Client: The site on this bacterial HNH endonuclease mixes oily side chains with acidic and basic ones. How does a small helical binder cover the first without stranding the charges of the second?

The target sequence is: MDFKISRSSRQCSVCSRRFDDGEKFHVGLMSRPREDGVFDRVDICRSCWDRQGPGNVAAHWVSQFSREKKHAIFDPDFLWSVFHKCRPGAEAEAAASVQELSAADRARFAYVAALGLVRMKQLKSKNTRRTARGEFMMLETSGRREKDRQRFEILSVAMTDDEMQAIQDRLAELA

The starting minibinder, 63 residues long, is: SNEEKIKEFIELMVAIMFLILDDDDKELIEELKKILKKLDEGKEPIEEILEEFVDVYGRFKER

In silico complex, binder last:
Amino acid sequence: MDFKISRSSRQCSVCSRRFDDGEKFHVGLMSRPREDGVFDRVDICRSCWDRQGPGNVAAHWVSQFSREKKHAIFDPDFLWSVFHKCRPGAEAEAAASVQELSAADRARFAYVAALGLVRMKQLKSKNTRRTARGEFMMLETSGRREKDRQRFEILSVAMTDDEMQAIQDRLAELA
Amino acid sequence: SNEEKIKEFIELMVAIMFLILDDDDKELIEELKKILKKLDEGKEPIEEILEEFVDVYGRFKER
Repeated sequence: MDFKISRSSRQCSVCSRRFDDGEKFHVGLMSRPREDGVFDRVDICRSCWDRQGPGNVAAHWVSQFSREKKHAIFDPDFLWSVFHKCRPGAEAEAAASVQELSAADRARFAYVAALGLVRMKQLKSKNTRRTARGEFMMLETSGRREKDRQRFEILSVAMTDDEMQAIQDRLAELA
Repeated sequence: SNEEKIKEFIELMVAIMFLILDDDDKELIEELKKILKKLDEGKEPIEEILEEFVDVYGRFKER
């Protein structure tokens, strides 16, 4: 039995109207008729939700549509925030809630954020360095002078494509 | 299993919410920690834990 949560759609699952930028809408997890424990995501505009109610959803919440949020993997300020909170050496200054994260979660989030920042050309991937603790990705900011560049070192984390996609999707939803 | 995948979903959402919450959100933080504890103990039906999570998430979105 599989449980999958896809990326948000651009339109209401009931009336097919495309969401406006900034529009709040309802997200629901629907059971499939023939597959016990398998859920599909539905996105329902406010008017359709008010008319029909939650129906037969296992869970639901409100989300906000953003044309810019579909480009949230391209929101450098958010990715930088995640990166700095999760990278090695950030622990002493972390808020209490960030301290609740496991070392494994911090490593995964830092790595996903770093890959996004590299794709957006905010960081450059230089070399990797192998150690007894794993493979480390060497990163550098852009700058004309070498002295103006910041350097970072983070663990390269092995993840499946599904794990990577799940993290990216949840970061985009919660951004 | 489906329970495991739902558990993984909630755990991931909670972890990312911890990145966003701050010191002014102590009540939400404690509720999220309780949800994680219930998931780890495995004593409650996953559907009930999911309902509890959805309630907490709703308050997170409105804070």

Consultant: That depends on the size, shape and polarity of each side chain. All structures and effects on binding here are computer predictions, not measurements. The binder's first helix lies along the target's F109, R170 and L174, its second passes S97 and E100, and its third reaches the strand around W61. Each variant is compared with the reference, the best design up to that point.

Client: Take D23V. The binder's D23 sits in a loop and only grazes the target's A95 and A96.

Consultant: It is predicted to be severely damaging, and no reliable bound arrangement emerges. Such faint contacts don't explain that. Aspartate often stabilizes turns, so valine may disturb the binder's own loop.

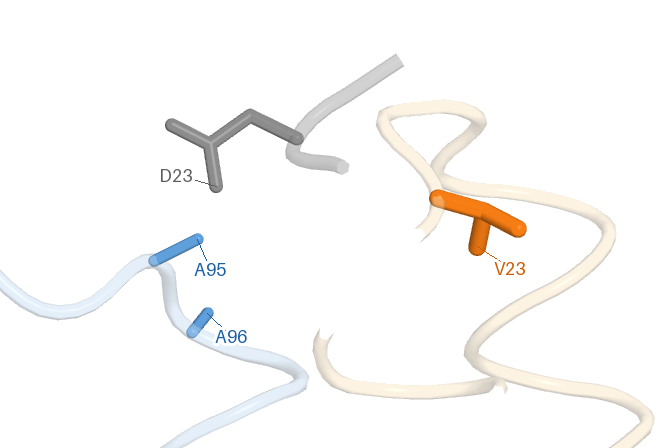
D23V beside the target's A95 and A96, with the old side chain gray, the new one orange and target residues blue. Here and below, any dashes link polar atoms that lie close in one sampled model; a bond that most other predictions lack is treated as absent in the text.

Client: What about L36K? That leucine, in the second helix, has no consistent contact with the target.

Consultant: This variant is expected to be a stronger binder and becomes the reference. The lysine just reaches the target's E100. A positive charge near that acid plausibly suits the interface edge better than an unused oily group.

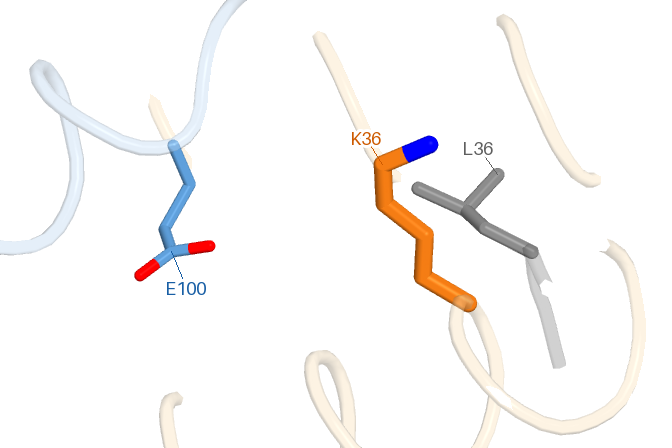
L36K with the target's E100.

Client: And F18R? In the first helix, F18 rests against the target's S97 and E100, and its backbone hydrogen-bonds to S97.

Consultant: Expect a far weaker binder, with no dependable placement on the target. Despite the nearby acid, this spot probably needs a nonpolar surface that arginine cannot supply.

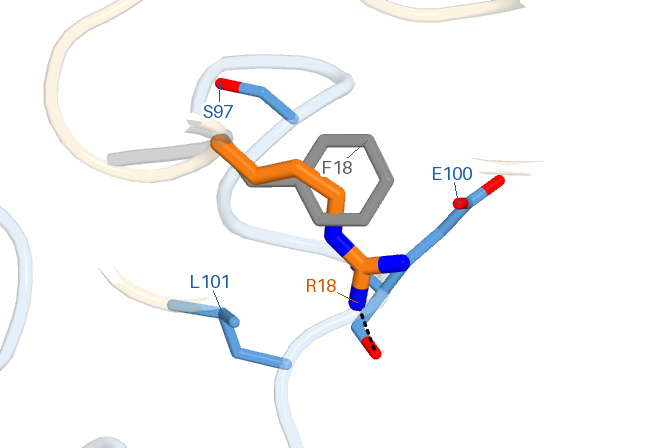
F18R with the target's S97, E100 and L101.

Client: How about I16M? The binder's I16 nestles among the target's F109, R170, L171 and L174.

Consultant: The mutation is predicted to be highly damaging, and the complex cannot be modelled with confidence. Methionine is also hydrophobic, but it is longer and more flexible, so the site may prefer a compact side chain branched close to the backbone.

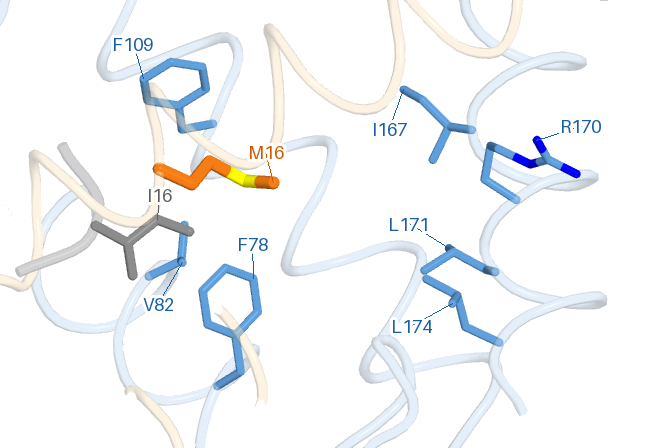
I16M among the target's F109, I167, R170, L171 and L174.

Client: Its neighbour A15 touches the target's F109. What does A15S do?

Consultant: It is predicted to be advantageous, and joins L36K in the reference. Serine keeps the F109 contact and adds a hydrogen bond to the target's D105. The likely benefit is a partner for that acid at very little cost in space.

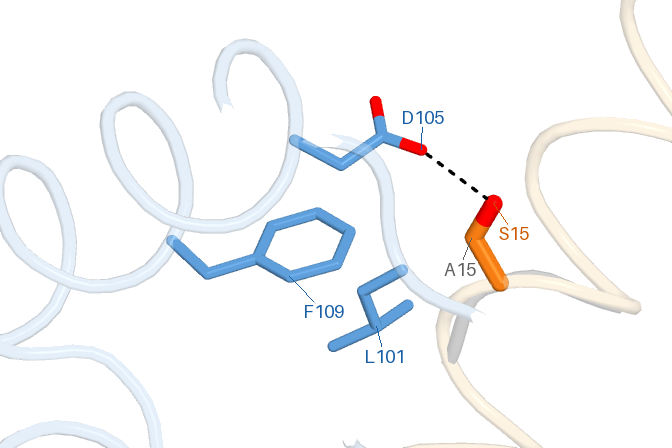
A15S with the target's L101, D105 and F109.

Client: Consider K5A, early in the first helix, where the lysine has no lasting hold on the target.

Consultant: That is predicted to be tolerated, with no real gain, so the reference stays. Alanine settles against the target's F3 and G37, and the binder's first residues hydrogen-bond to D36, but an ion pair between binder D24 and target K4 disappears. These changes may cancel.

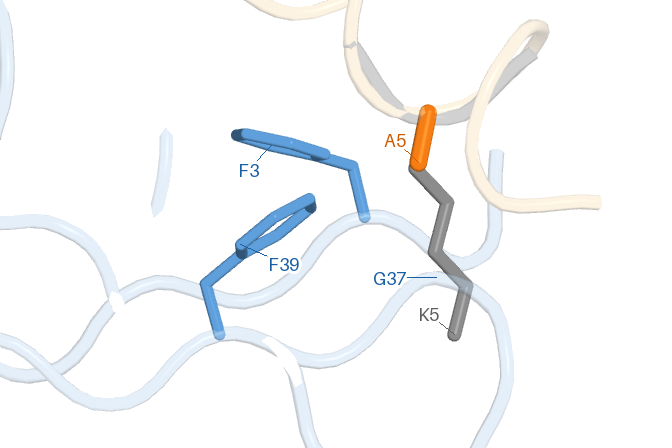
K5A with the target's F3, G37 and F39.

Client: What of E8K/I16T/I29F? The binder's E8 has no regular partner, I16 sits in the cluster around the target's L171, and I29, in the second helix, touches the target's S97.

Consultant: Predicted binding is about unchanged, and the set is not kept. The binder shifts, and K8 still finds no partner. T16 loses the target's F109 but keeps R170, L171 and L174, while F29 spreads across A96, S97 and E100. Threonine branches like isoleucine, which may explain its acceptance, though gains and losses could be masking each other.

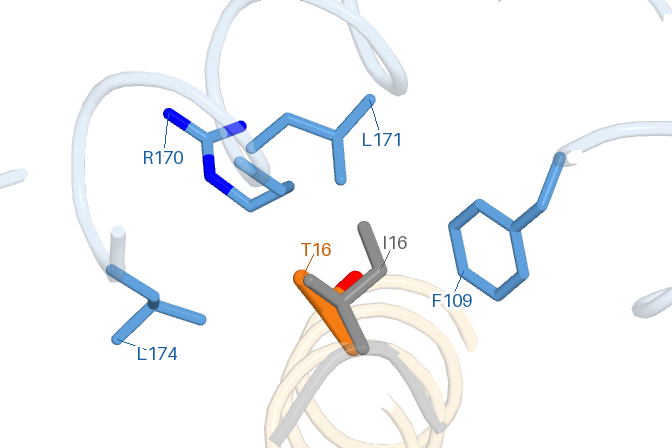
I16T with the target's F109, R170, L171 and L174.

Client: Now F18Y/L19A/Y57F. F18 lies on the target's S97, E100 and L101, and L19 on V82, K85, C86 and L101. In the third helix, Y57 hydrogen-bonds to the target's E173 and touches L174.

Consultant: This is expected to be a weaker binder. In a shifted pose, Y18 keeps the old contacts, A19 hardly reaches the target, and F57 touches the target's W61 but loses the hydrogen bond. An underfilled pocket at 19 is a plausible cause, though the mutations cannot be separated.

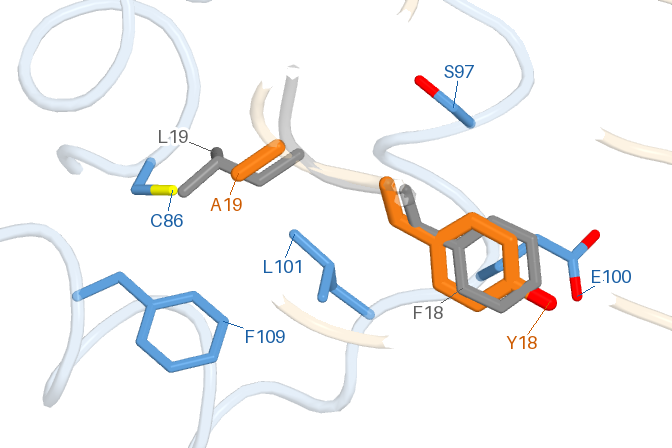
L19A and F18Y with the target's C86, S97, E100, L101 and F109.

Client: And M13R/L19F/Y57E? M13 leans on the target's R170 and L174, L19 occupies the pocket by V82, and Y57 bonds to E173.

Consultant: The combination is predicted to be very damaging, leaving no trustworthy complex. Each mutation is suspect: arginine approaches the target's R170, glutamate approaches its E173, and phenylalanine may overfill the pocket.

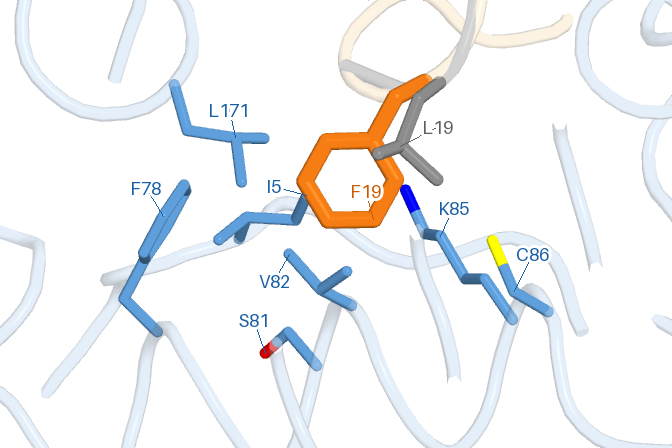
L19F among the target's F78, V82, K85, C86 and L171.

Client: What happens with I29Q/K33E/F60Q? The binder's I29 touches the target's S97, K33 forms a salt bridge with E100, and F60 rests on L174.

Consultant: A much weaker binder is expected, again without a convincing pose. Reversing the charge facing the target's E100 could cause repulsion, and both glutamines give up hydrophobic surface. Their shares of the loss are unknown.

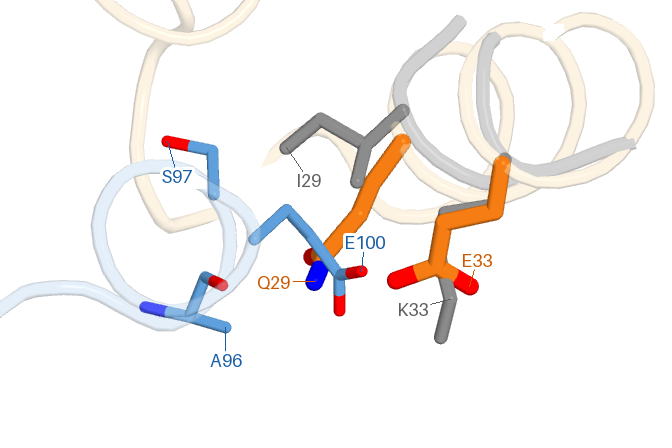
K33E and I29Q with the target's A96, S97 and E100.

Client: How does S15F/I16F/I20F fare? S15 bonds to the target's D105, I16 sits between F109 and L171, and I20 touches L174.

Consultant: It is predicted to be severely damaging, and no credible binding mode appears. So many rings on this face of the helix probably crowd the target, and the hydroxyl that serves its D105 is gone.

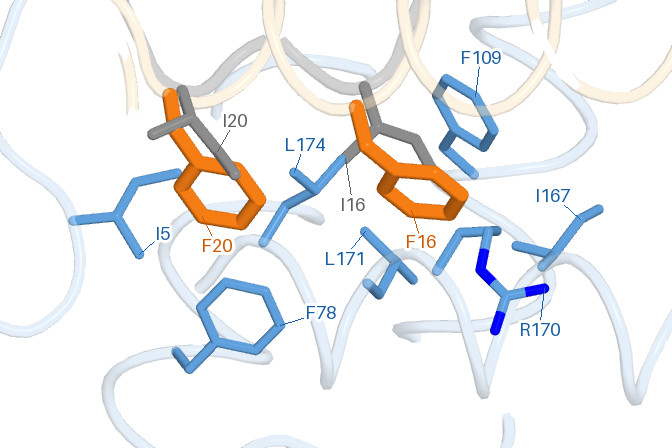
I16F and I20F with the target's F78, F109, R170, L171 and L174.

Client: Take M13S/F18L/Y57K. M13 meets the target's R170 and L174, F18 covers S97, E100 and L101, and Y57 meets E173 and L174.

Consultant: These are predicted to be tolerated together, and the reference is unchanged. S13 makes only faint contact, and L18 holds just the target's S97. K57 forms a salt bridge with the target's E173, as does the binder's K61, although K57 also sits near the target's positive R170. The new ion pairs may offset the lost packing.

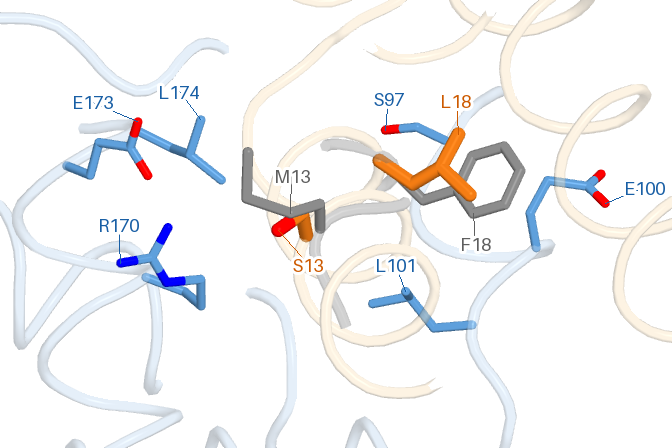
F18L and M13S with the target's S97, E100, L101, R170, E173 and L174.

Client: What about M13R/I16L/F18Y? M13 and I16 share the target's R170 and L174, while F18 lies by S97.

Consultant: This variant is expected to be a far weaker binder. R13 pairs with the target's E173 but brings its charge close to R170. L16 and Y18 keep the same neighbours, while the binder's F9 loses the target's R170 and L12 loses I167. Repulsion or altered shape could be responsible.

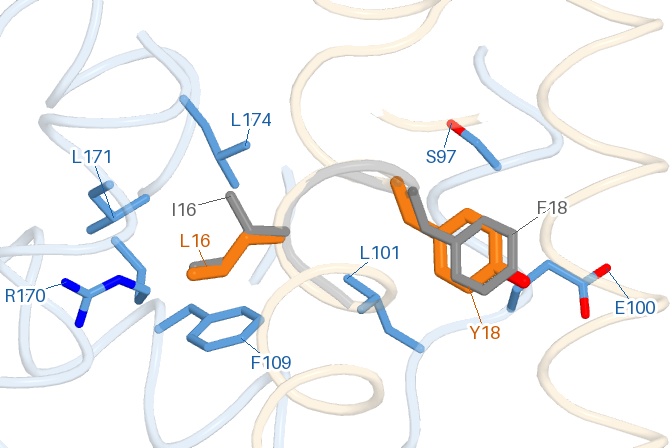
I16L and F18Y with the target's S97, E100, L101, F109, R170, L171 and L174.

Client: And L19V alone? The leucine touches the target's V82, K85, C86 and L101, with a backbone hydrogen bond to K85.

Consultant: It is predicted to be damaging. Valine keeps that bond and most neighbours, but trades the target's L101 for F109. Its shorter reach probably fills the pocket less well, consistent with the variant containing L19A.

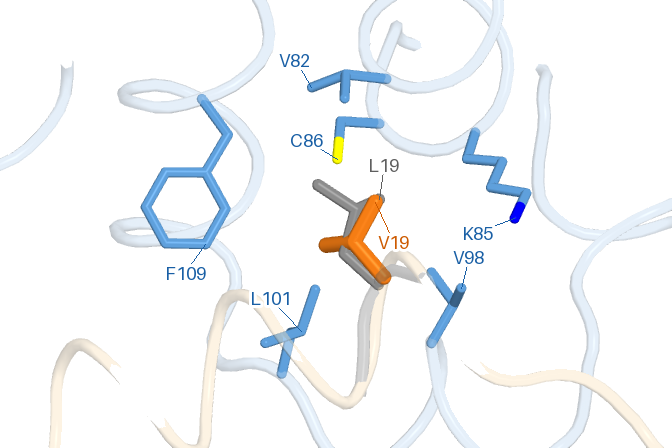
L19V with the target's V82, K85, C86, L101 and F109.

Client: What does F18Y do by itself, where the ring lies against the target's S97, E100 and L101?

Consultant: A much weaker binder is expected. Tyrosine keeps all those contacts, so they don't explain the drop, although the distant ion pair between binder D24 and target K4 is lost. Burying a hydroxyl may be costly, which would fit arginine faring poorly and leucine passing in combination. This mutation could also account for the losses in both earlier variants that contain it.

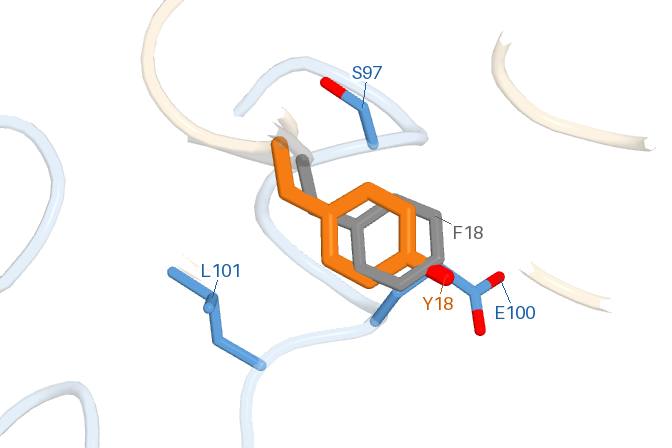
F18Y with the target's S97, E100 and L101.

Client: Consider I29F/Y57Q/K61M. The binder's I29 touches the target's S97, Y57 engages E173 and L174, and K61 only skims E173.

Consultant: The set is predicted to be advantageous, and all of it enters the reference. The binder shifts, with F29 covering the target's A96, S97 and E100. Q57 lies against the target's W61 and V62 and hydrogen-bonds to the V62 backbone. M61 touches the target's V62 and L174, and its backbone bonds to K24. The third helix seems better anchored to the strands, but no single mutation can take the credit.

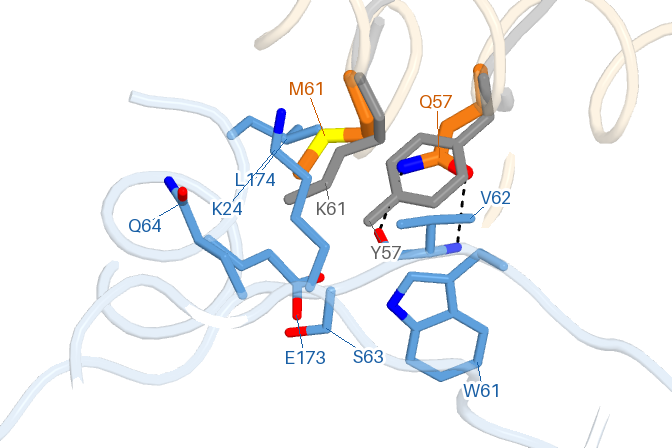
K61M and Y57Q with the target's K24, W61, V62, E173 and L174.

Client: How about K5R/S15I/M61K? K5 now pairs with the target's D2 and touches F3 and G37. S15 bonds to the target's D105, and M61 contacts K24, V62 and L174.

Consultant: That is predicted to be highly damaging. The pose moves, and neither R5 nor K61 keeps a steady contact. I15 presses against the target's L101, D105 and F109 without the hydrogen bond. Covering an acid with hydrocarbon and releasing the third helix's anchor may both contribute.

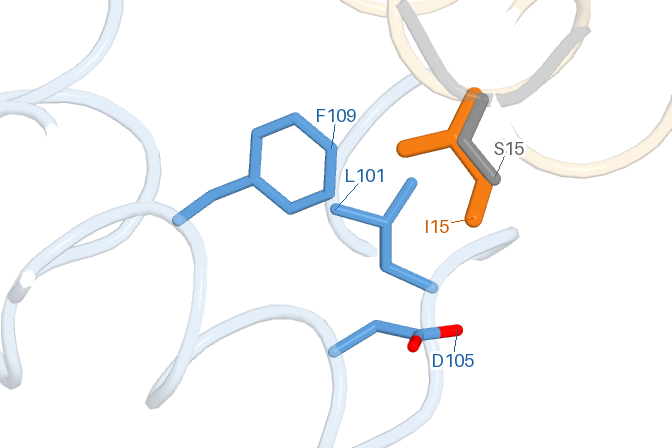
S15I with the target's L101, D105 and F109.

Client: And K5S, replacing the lysine that meets the target's D2, F3 and G37?

Consultant: It is predicted to be tolerated, without improving on the reference. Serine touches the target's F3 and F39 and gives up the salt bridge. Together with K5A, this suggests the charge is dispensable.

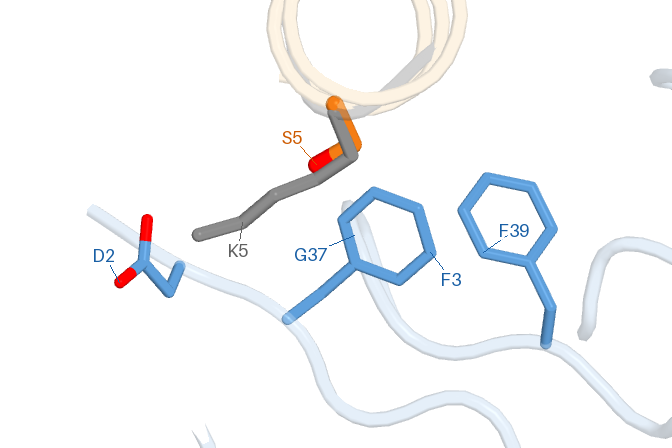
K5S with the target's D2, F3, G37 and F39.

Client: Which design comes out best overall?

Consultant: The one carrying A15S/I29F/L36K/Y57Q/K61M. It is expected to be a much stronger binder than the starting design, and its interface is modelled with confidence.

Its sequence is: SNEEKIKEFIELMVSIMFLILDDDDKELFEELKKIKKKLDEGKEPIEEILEEFVDVQGRFMER

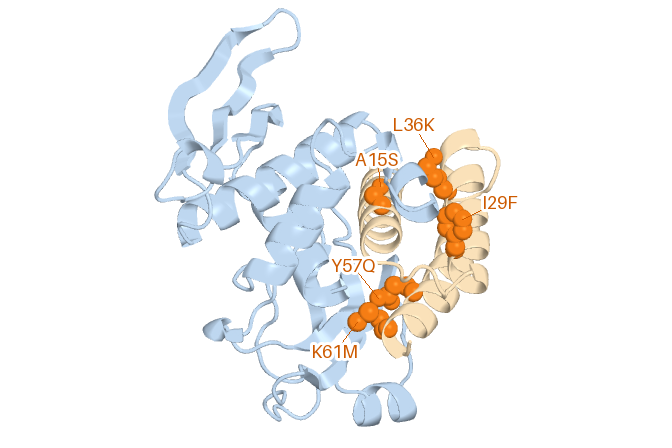
The final complex, with the target pale blue, the binder pale orange and side chains that differ from the start as orange spheres.

Client: So what does this target want from a binder?

Consultant: The predictions favor a closely fitted first helix, with isoleucine at 16 against the target's F109 and L171, leucine at 19 by V82, and phenylalanine at 18 over S97. The binder's F9 and L12 extend that hydrophobic face, though neither is varied here. A small hydrogen-bond donor at 15 suits the target's D105, and lysine at 36 suits the edge near E100. F29, Q57 and M61 are favored as a group, adding nonpolar cover and bonds to the target's strands. Position 5 accepts small side chains.

The predictions argue against valine in place of the loop's D23, methionine at 16, tyrosine or arginine at 18, and a shorter side chain at 19. On the less certain evidence of combined mutations, they also disfavor bulk at 15, 16 and 20, and like charges facing the target's E100, R170 or E173.